# Recognition of FliT by an antibody Fv

The target is the flagellar protein FliT from Burkholderiaceae. The binder is an antibody Fv with a heavy chain (HC) and a light chain (LC).

Target sequence: MSHESLSRAYELTQAMNAAATEGDWLYAAELADKRSPLLMSLTADQTPDALATIRAILDIDAEIERIAQRGRDALMSDMHASMRRVEAVSFYQATGQL

Starting design: VH: QVQLQESGPGLVKPSETLSLTCTVSGFSVSNNHLHWVRQAPGKGLEWLGVIMSSGSTTYNTPFTSRLTISVDTSKNQFSLKLSSVTAADTAVYYCARFSQSEPDHWGQGTLVTVSS VL: EIVLTQSPDFQSVTPKEKVTITCRASQSVVFLLHWYQQKPDQSPKLLIKHTSELESGIPSRFSGSGSGTDFTLTINSLEAEDAATYYCQQNFDYPYTFGQGTKLEIK

Backbone model:
């Protein structure tokens, strides 16, 4: 396993986080595609420094996932508000027809 | 082909509002991060701010109280308003589309002179 | 805010010499560091993006290197048309920032 491959994967991960923070999800996906073969080349035998770098990558990936989830949650909140209005109208229609 | 073109008055009086429009073609203002940069005569480049595709804005710290960047999607344009101008605001103003993958699309620039 | 500091501010150079311009960031910008050339009365022109990616149509005498906080633009064998002001710029984090510029003149 190349020390250069892990270092490059970490750089791509940091750039992915920057792209996600700016909402540039297409660029984040492009960077992830470039990173994937570097991560796939990792072996089980890693130095303590390499393990620290891998943990940092995983921590950043978790943050990217939280950013993505916040975007989905904002959309879902708008959908839930719309759904609750529909539910309220349906309730009034059912009770008013009684 | 991506193109950006600044337009607006070349002369603005002190204390008034500087107002510029950027007309774009080859991309949609609604799907991009849209930037303004300026350069005072003989000076370096200064980033002013961005309106993101989400509609959120971020302004460089010295301009937070005076700068407004907005989008008109029906005309495929975005604009800059800078209030309470002084001679220090005399500069060439550039509009730009920067993405992290393509930091390359600048307008030609338009000189705005602040003078009484 | 990420401050970019270029060195030198000014350099007078004989044609065909090698020129090196440095850009130092106050914190890491990873590889999201770009170099622009600006001639009088013109828009900035992108030379190199992402530290070392040479833009189409830019002569191969231009190259870029570095990572993190320390970056270098190199012009191998300066041509007369390379007299200009050069800026580094980062787009890793808002606010985007530029270096103060390096003016190259021909002796």
């Amino acid at each position: 396993m190349s020390h250069e491959s892990l270092s490059r994967a970490y750089e791509l991960t940091q750039a992915m986080n920057a792209a996600a923070t700016e909402g540039d999800w297409l660029y984040a996906a492009e960077l992830a595609d470039k990173r994937s073969p570097l991560l796939m080349s990792l072996t089980a035998d890693q130095t303590p420094d390499a393990l620290a770098t891998i943990r940092a990558i995983l921590d950043i990936d978790a943050e990217i996932e939280r950013i993505a989830q916040r975007g989905r949650d904002a959309l879902m909140s708008d959908m839930h508000a719309s759904m609750r209005r529909v539910e309220a109208v349906s309730f009034y229609q059912a009770t008013g027809q009684l | 082909q991506v193109q950006l073109q600044e337009s607006g008055p070349g002369l603005v009086k002190p204390s008034e509002t500087l107002s510029l429009t950027c007309t774009v073609s080859g991309f949609s203002v609604s799907n991009n991060h849209l930037h303004w940069v300026r350069q005072a005569p003989g000076k370096g480049l200064e980033w002013l701010g961005v309106i993101m595709s989400s509609g959120s804005t971020t302004y460089n710290t010295p301009f937070t109280s005076r700068l407004t960047i907005s989008v008109d999607t029906s005309k495929n344009q975005f604009s800059l308003k800078l209030s309470s101008v002084t001679a220090a605001d005399t500069a060439v103003y550039y509009c730009a589309r920067f993405s992290q993958s393509e930091p390359d699309h600048w307008g030609q620039g338009t000189l705005v002179t602040v003078s009484s | 805010e990420i401050v970019l500091t270029q060195s030198p501010d000014f350099q007078s150079v004989t044609p065909k010499e090698k020129v090196t311009i440095t850009c130092r960031a106050s914190q890491s910008v990873v590889f999201l560091l770009h170099w622009y050339q600006q001639k009088p009365d013109q828009s900035p022109k992108l030379l190199i993006k992402h530290t070392s990616e040479l833009e189409s149509g830019i002569p191969s005498r231009f190259s870029g290197s570095g990572s993190g906080t320390d970056f270098t633009l190199t012009i191998n064998s300066l041509e007369a048309e390379d007299a200009a002001t050069y800026y580094c710029q980062q787009n890793f984090d808002y606010p985007y920032t530029f270096g103060q510029g390096t003016k190259l003149e021909i002796k």

Numbering is sequential along each chain, and residues without an HC or LC label belong to FliT. All structures and changes in binding come from computation, not experiment.

The site follows a helical face from Glu11 past Ala15 and Ala18 to Glu22, turns through Gly23 and Asp24, and reaches Tyr27. Initially, LC Val30, LC Phe31 and LC Phe92 lie against the helix, CDR-H3 meets Tyr27, and both chains hydrogen-bond to Glu22. Each round modifies the running best, and substitutions carry forward only where stated.

## Round 1

Lysine in place of HC Ser99, arginine in place of LC Asn91 and valine in place of LC Phe92 are together predicted to strengthen binding. In CDR-L3, arginine turns a glancing contact with Glu22 into a salt bridge, while valine gives up most of the packing on Ala18. In CDR-H3, lysine settles against Asp24. Positive charge plausibly suits this acidic patch, though no single substitution can be credited. This becomes the running best.

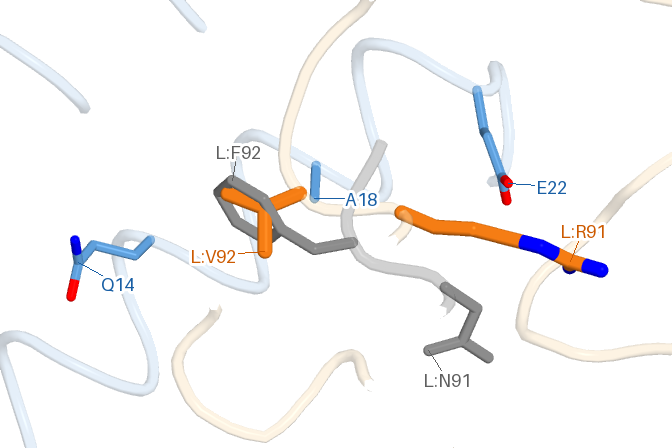
Valine at LC 92 and arginine at LC 91 near Gln14, Ala18 and Glu22, with old side chains gray, new ones orange and target residues blue. The close-ups each come from a single predicted structure, whose polar contacts are dashed; the text goes by what most predictions agree on, which may be fewer bonds.

## Round 2

Methionine in place of HC Gln100, glycine in place of HC Ser101 and alanine in place of LC Tyr94 are predicted to be severely damaging. The two CDR-H3 residues originally supply hydrogen bonds to Glu22 and Asp24, and the tyrosine bonds to the Thr21 backbone. The variant cannot be placed reliably, so blaming the lost hydroxyls is an inference.

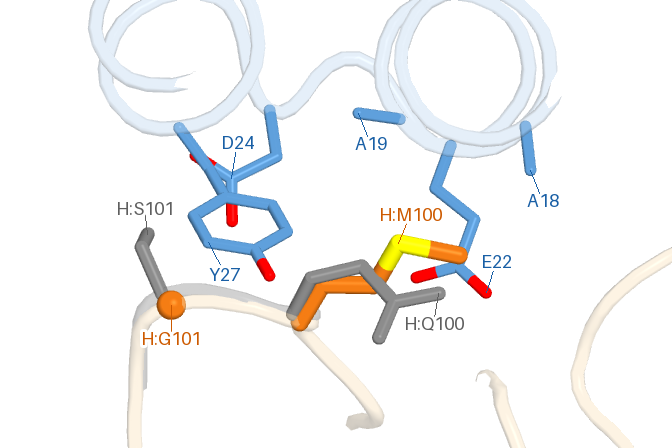
Methionine at HC 100 and glycine at HC 101, with Glu22, Asp24 and Tyr27.

## Round 3

With serine in place of HC Lys99, leucine in place of HC Gln100 and proline in place of LC Phe31, predicted affinity decreases sharply. The outgoing side chains rest on Asp24, on Glu22 and Tyr27, and on Ala15, respectively. No dependable complex emerges, perhaps because both ends of the interface are disturbed at once.

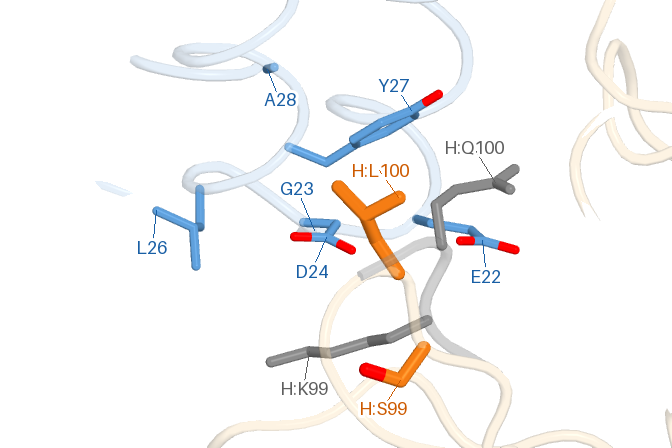
Leucine at HC 100 and serine at HC 99, overlaid on the earlier pose near Glu22, Asp24 and Tyr27.

## Round 4

Tyrosine in place of HC Gln100, asparagine in place of LC Val30 and aspartate in place of LC Phe31 are predicted to weaken binding. The Fv changes pose. HC position 100 leaves Glu22 and Tyr27 for Ser7, Arg8 and Glu11, the asparagine meets Leu38, and the aspartate pairs with Arg8. These contacts apparently cannot replace the original arrangement, with its nonpolar CDR-L1 side chains along the helix.

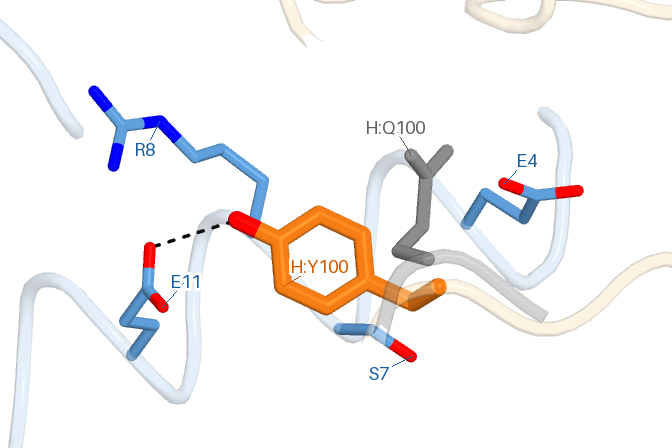
Tyrosine at HC 100 near Ser7, Arg8 and Glu11, with the old binder overlaid on the new pose.

## Round 5

Leucine in place of HC Ser101, tyrosine in place of LC Arg91 and leucine in place of LC Tyr94 are predicted to weaken binding greatly. The new geometry is uncertain, but these side chains cannot reproduce the hydrogen bonds to Asp24 and Thr21 or the salt bridge to Glu22, which probably explains the loss.

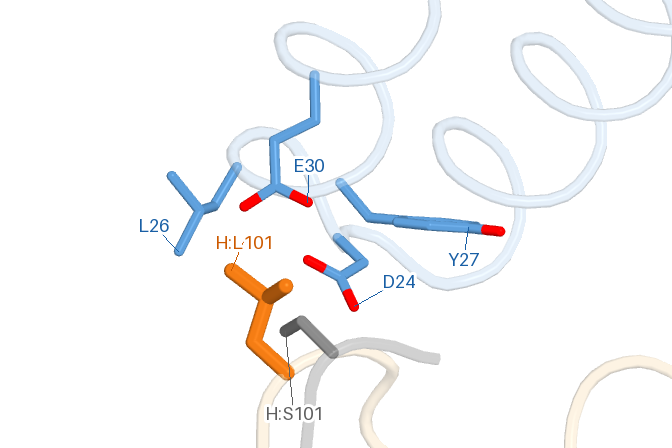
Leucine at HC 101, overlaid on the earlier pose near Asp24 and Tyr27.

## Round 6

With serine in place of HC Gln100 and leucine in place of LC Val92, predicted affinity increases. Serine keeps the main-chain hydrogen bonds to Glu22 and Asp24 and adds a side-chain bond to Glu22, suggesting that a short hydroxyl fits here. Leucine only brushes Gln14 and Ala18. Elsewhere, LC His50 gains a hydrogen bond to Tyr27, and LC Tyr96 loses one to Glu22. Both substitutions enter the running best.

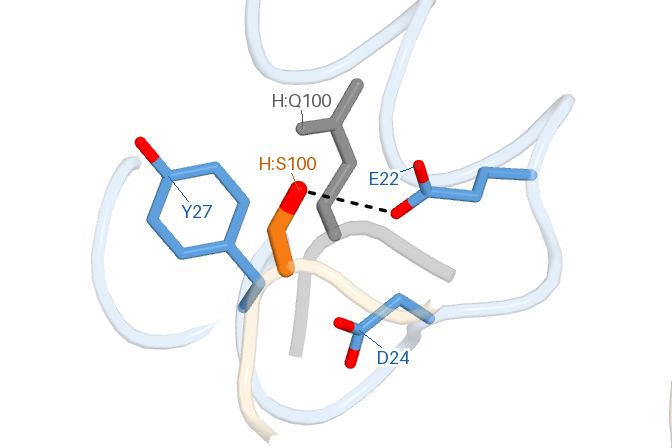
Serine at HC 100, with Glu22, Asp24 and Tyr27.

## Round 7

Threonine in place of HC Ser100, glycine in place of HC Ser101 and isoleucine in place of LC Leu32 are predicted to be highly damaging. Glycine removes a hydroxyl that bonds to Asp24, while the others introduce β-branching beside Glu22 and Ala15. Either effect could matter, and there is no reliable structure to distinguish them.

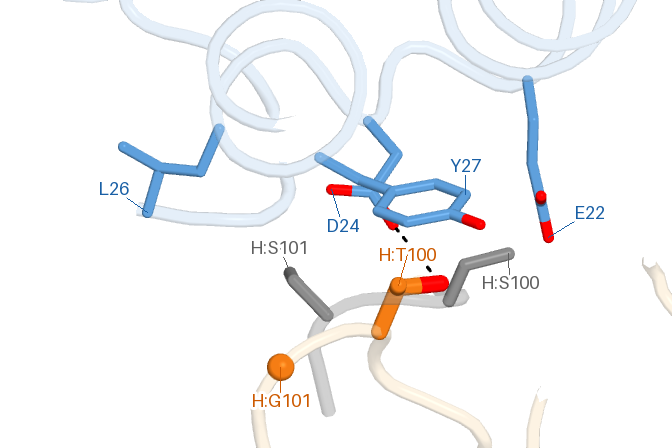
Threonine at HC 100 and glycine at HC 101, with Glu22, Asp24 and Tyr27.

## Round 8

Threonine in place of HC Ser53, aspartate in place of HC Ser54 and proline in place of LC Phe31 are predicted to weaken binding substantially. In CDR-H2, threonine makes no lasting contact, while aspartate gains a salt bridge to Arg70. Proline lacks the ring's packing against Leu12 and Ala15, and LC Val30 loses Glu11 and Gln14. The loosening of CDR-L1 seems to outweigh a peripheral ion pair.

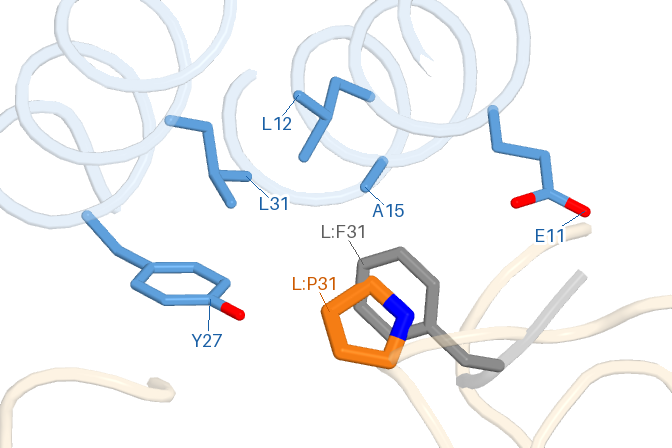
Proline at LC 31, with Leu12, Ala15, Tyr27 and Leu31.

## Round 9

With lysine in place of HC His33, phenylalanine in place of HC Lys99 and lysine in place of HC Ser101, predicted affinity decreases steeply. In CDR-H1, lysine still touches Glu22 but lacks histidine's bond to the Thr21 backbone. Phenylalanine only grazes Asp24, and HC Lys101 trades hydrogen bonds with Asp24 for a salt bridge to Glu30. Added charge appears a poor substitute for well-placed hydrogen bonds.

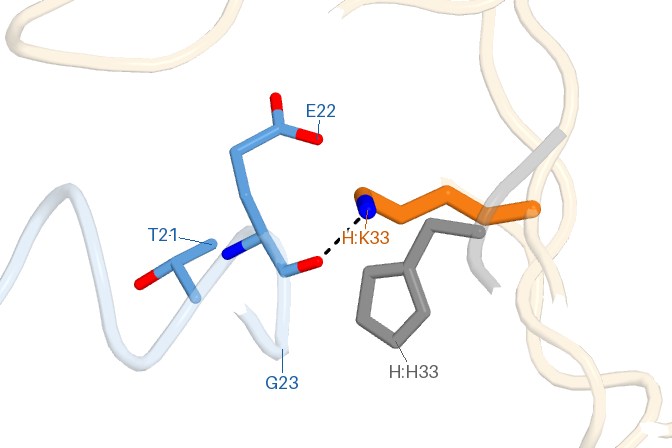
Lysine at HC 33, with Thr21, Glu22 and Gly23.

## Round 10

Alanine in place of HC Ser54 and glycine in place of LC Arg91 are predicted to be severely damaging, and the pose is unresolved. The serine scarcely reaches Ala74, whereas the arginine pairs with Glu22, so the missing salt bridge is the likelier cause.

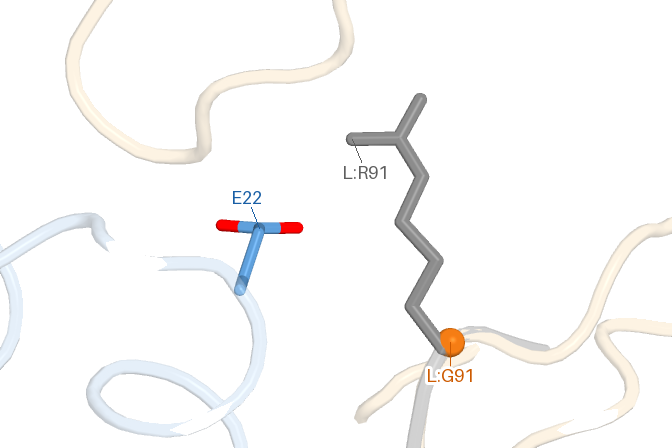
Glycine at LC 91, overlaid on the earlier pose near Glu22.

## Round 11

Threonine in place of HC Ser53 and arginine in place of LC Tyr94 are predicted to be tolerated, with affinity about unchanged. HC position 53 still has no stable contact. Arginine preserves the bond to the Thr21 backbone and adds a salt bridge to Glu22. That glutamate gains hydrogen bonds from HC His35 and LC Tyr96 but loses those from HC Ser100, so the effects may cancel. The running best stands.

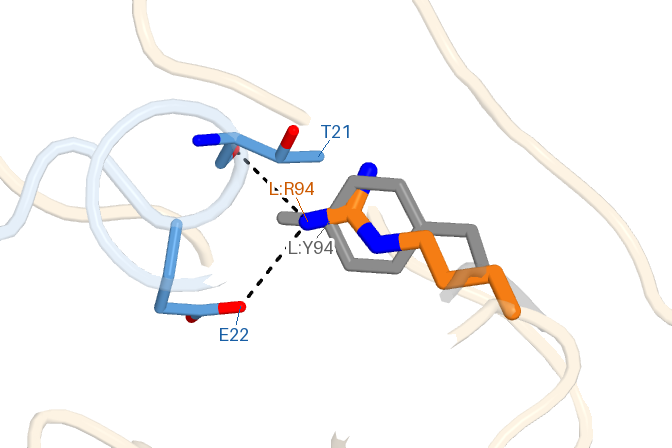
Arginine at LC 94, with Thr21 and Glu22.

## Round 12

Threonine in place of HC Ser101 and histidine in place of LC Phe31 are predicted to weaken binding greatly. Despite its hydroxyl, threonine gives up the bonds to Asp24 and rests on Tyr27. Histidine hydrogen-bonds to Tyr27 instead of covering Leu12 and Ala15. Chemical resemblance seems insufficient to preserve either contact.

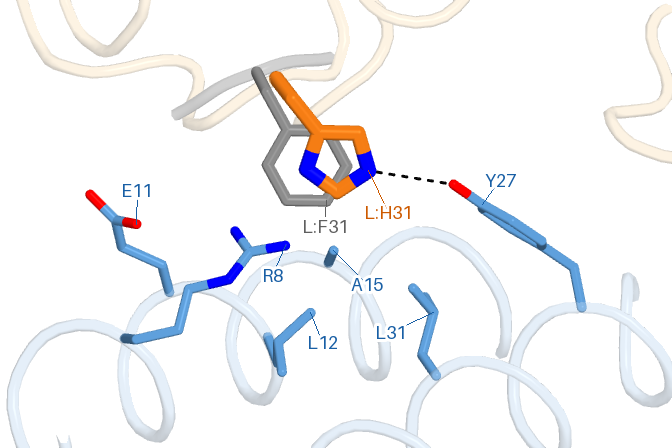
Histidine at LC 31, with Leu12, Ala15 and Tyr27.

## Round 13

With tyrosine in place of HC Lys99 and lysine in place of HC Ser100, predicted affinity decreases sharply. The loop keeps its net charge but loses the lysine beside Asp24 and the hydroxyl bonded to Glu22. Placement may count for more than charge, although no trustworthy pose confirms this.

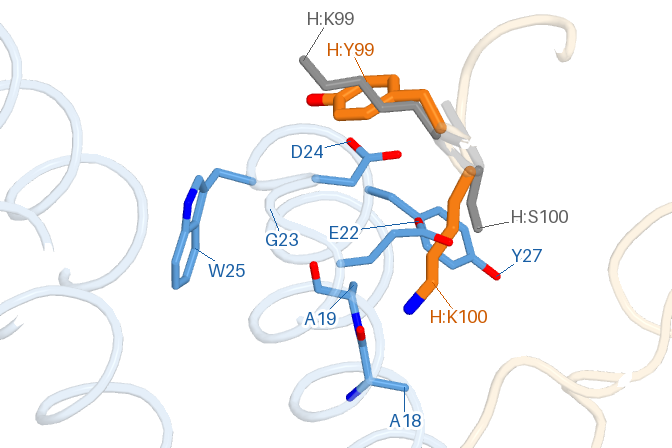
Lysine at HC 100 and tyrosine at HC 99, overlaid on the earlier pose near Glu22, Asp24 and Tyr27.

## Round 14

Serine in place of HC Lys99, phenylalanine in place of LC Leu92 and arginine in place of LC Tyr94 are predicted to be highly damaging, leaving no well-defined complex. The arginine is tolerated in round 11, so suspicion falls on lost packing against Asp24 or added bulk near Ala18. Both of those substitutions restore starting residues, whose value may depend on their neighbours.

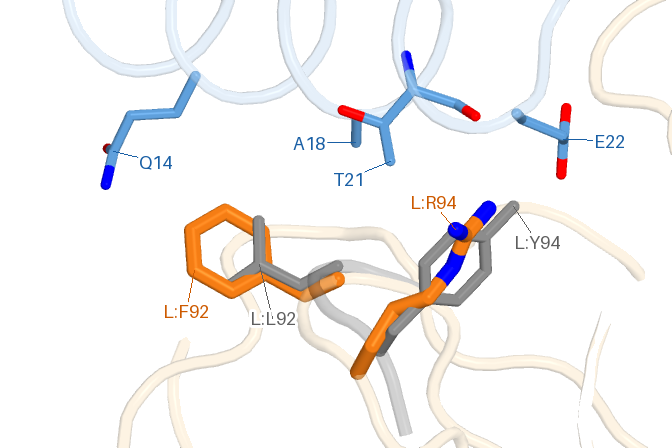
Arginine at LC 94 and phenylalanine at LC 92, overlaid on the earlier pose near Ala18, Thr21 and Glu22.

## Round 15

Histidine in place of HC Asn32, leucine in place of HC Phe98 and serine in place of LC Asp93 are predicted to strengthen binding. Before and after, HC position 98 only skims Glu22, and the other two make no persistent contact. LC Tyr96 regains its bond to Glu22, while HC Ser100 loses its packing on Tyr27. The contacts do not clearly explain the gain, though removing an aspartate may ease repulsion from this acidic site. All three join the running best.

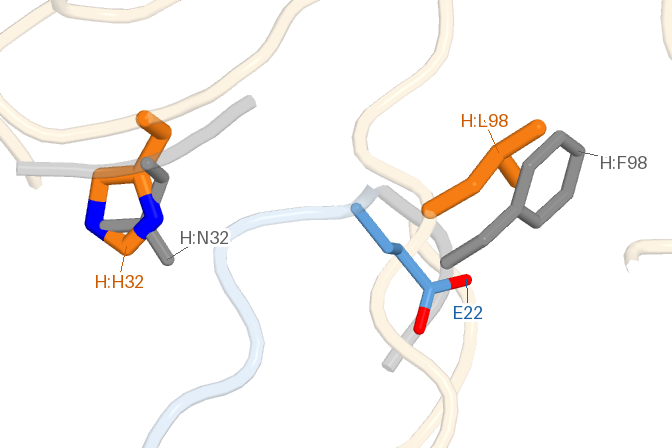
Leucine at HC 98 and histidine at HC 32, with Glu22.

## Round 16

With leucine in place of HC Ser100, serine in place of HC Pro103 and asparagine in place of LC Phe31, predicted affinity decreases greatly. Leucine lies against Ala18, Ala19 and Tyr27 but forfeits the hydrogen bonds to Glu22. Asparagine loses hold of Ala15, and HC position 103 remains without a firm contact. The new nonpolar packing apparently cannot repay these losses.

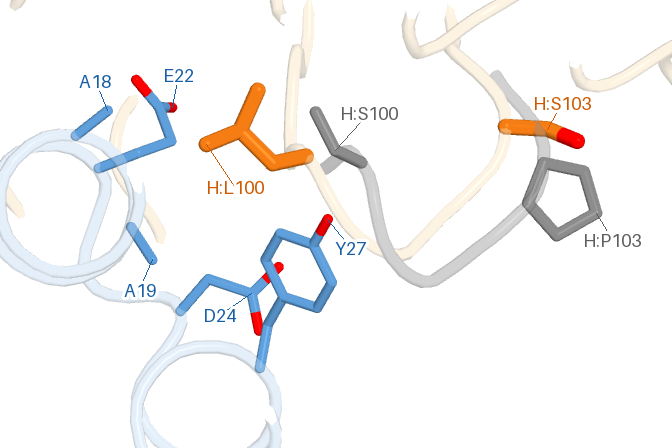
Leucine at HC 100 and serine at HC 103, with Ala18, Ala19, Glu22 and Tyr27.

## Round 17

Lysine in place of both LC Val30 and LC His50 is predicted to weaken binding severely. LC Lys30 keeps the packing on Glu11 and Gln14 and adds a hydrogen bond to Gln14. In CDR-L2, LC Lys50 touches Tyr27 without histidine's hydrogen bond, and LC Tyr96 loses its bond to Glu22. Those losses, and perhaps the cost of desolvating unpaired charges, may dominate.

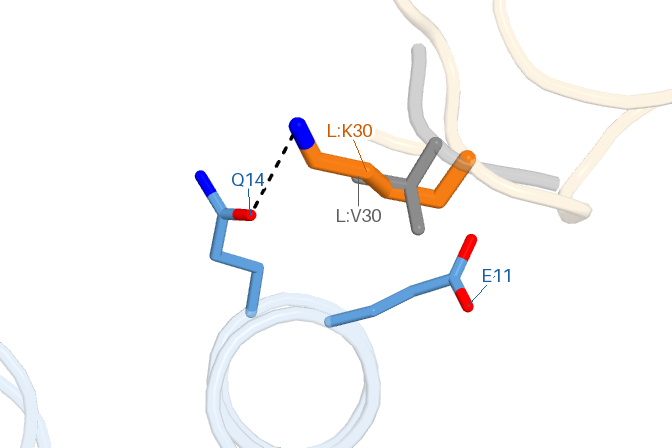
Lysine at LC 30, with Glu11 and Gln14.

## Round 18

Threonine in place of HC Lys99, valine in place of LC Phe31 and isoleucine in place of LC Leu32 are predicted to be very damaging, with no convincing pose. Threonine may be too short to reach Asp24. The CDR-L1 pair stays hydrophobic, but β-branched shapes may cover Ala15 less well.

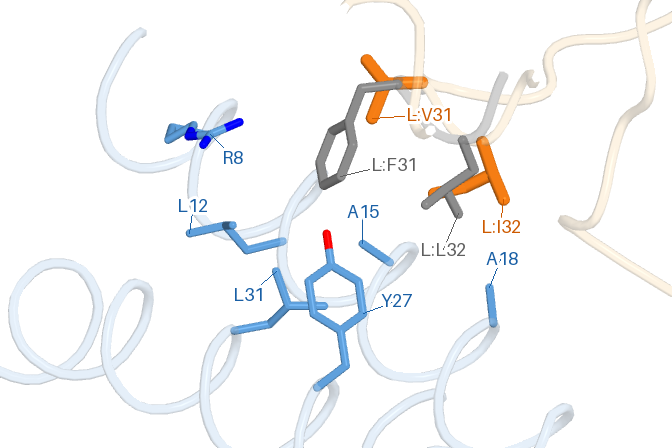
Isoleucine at LC 32 and valine at LC 31, with Leu12, Ala15 and Ala18.

## The final design and what FliT asks of a binder

The overall best comes from round 15: VH: QVQLQESGPGLVKPSETLSLTCTVSGFSVSNHHLHWVRQAPGKGLEWLGVIMSSGSTTYNTPFTSRLTISVDTSKNQFSLKLSSVTAADTAVYYCARLKSSEPDHWGQGTLVTVSS VL: EIVLTQSPDFQSVTPKEKVTITCRASQSVVFLLHWYQQKPDQSPKLLIKHTSELESGIPSRFSGSGSGTDFTLTINSLEAEDAATYYCQQRLSYPYTFGQGTKLEIK

It combines HC His32, HC Leu98, HC Lys99, HC Ser100, LC Arg91, LC Leu92 and LC Ser93. Its interface is modelled with confidence, and its predicted binding is far stronger than that of the starting design.

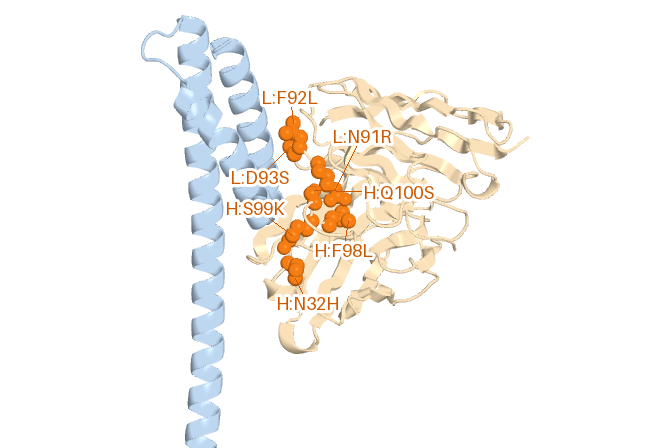
The final complex, with FliT pale blue, the Fv pale orange and side chains that differ from the start as orange spheres.

Because substitutions always come in groups, individual preferences are inferred. Around Glu22 and Asp24, the predictions favor well-placed positive charge and hydrogen-bond donors: arginine at LC 91, lysine at HC 99, tyrosine at LC 96 and compact serines at HC 100 and HC 101. HC His33 and LC Tyr94 engage the Thr21 backbone, with arginine tolerated at the latter position, and LC His50 bonds to Tyr27. Along the helix from Glu11 to Ala15, they favor the nonpolar cover of LC Val30, LC Phe31 and LC Leu32.

The predictions disfavor designs that remove either basic residue, put large hydrophobic side chains at HC 100, or replace HC Ser101 or LC Phe31. They also argue against gaining outlying salt bridges at the expense of these central contacts.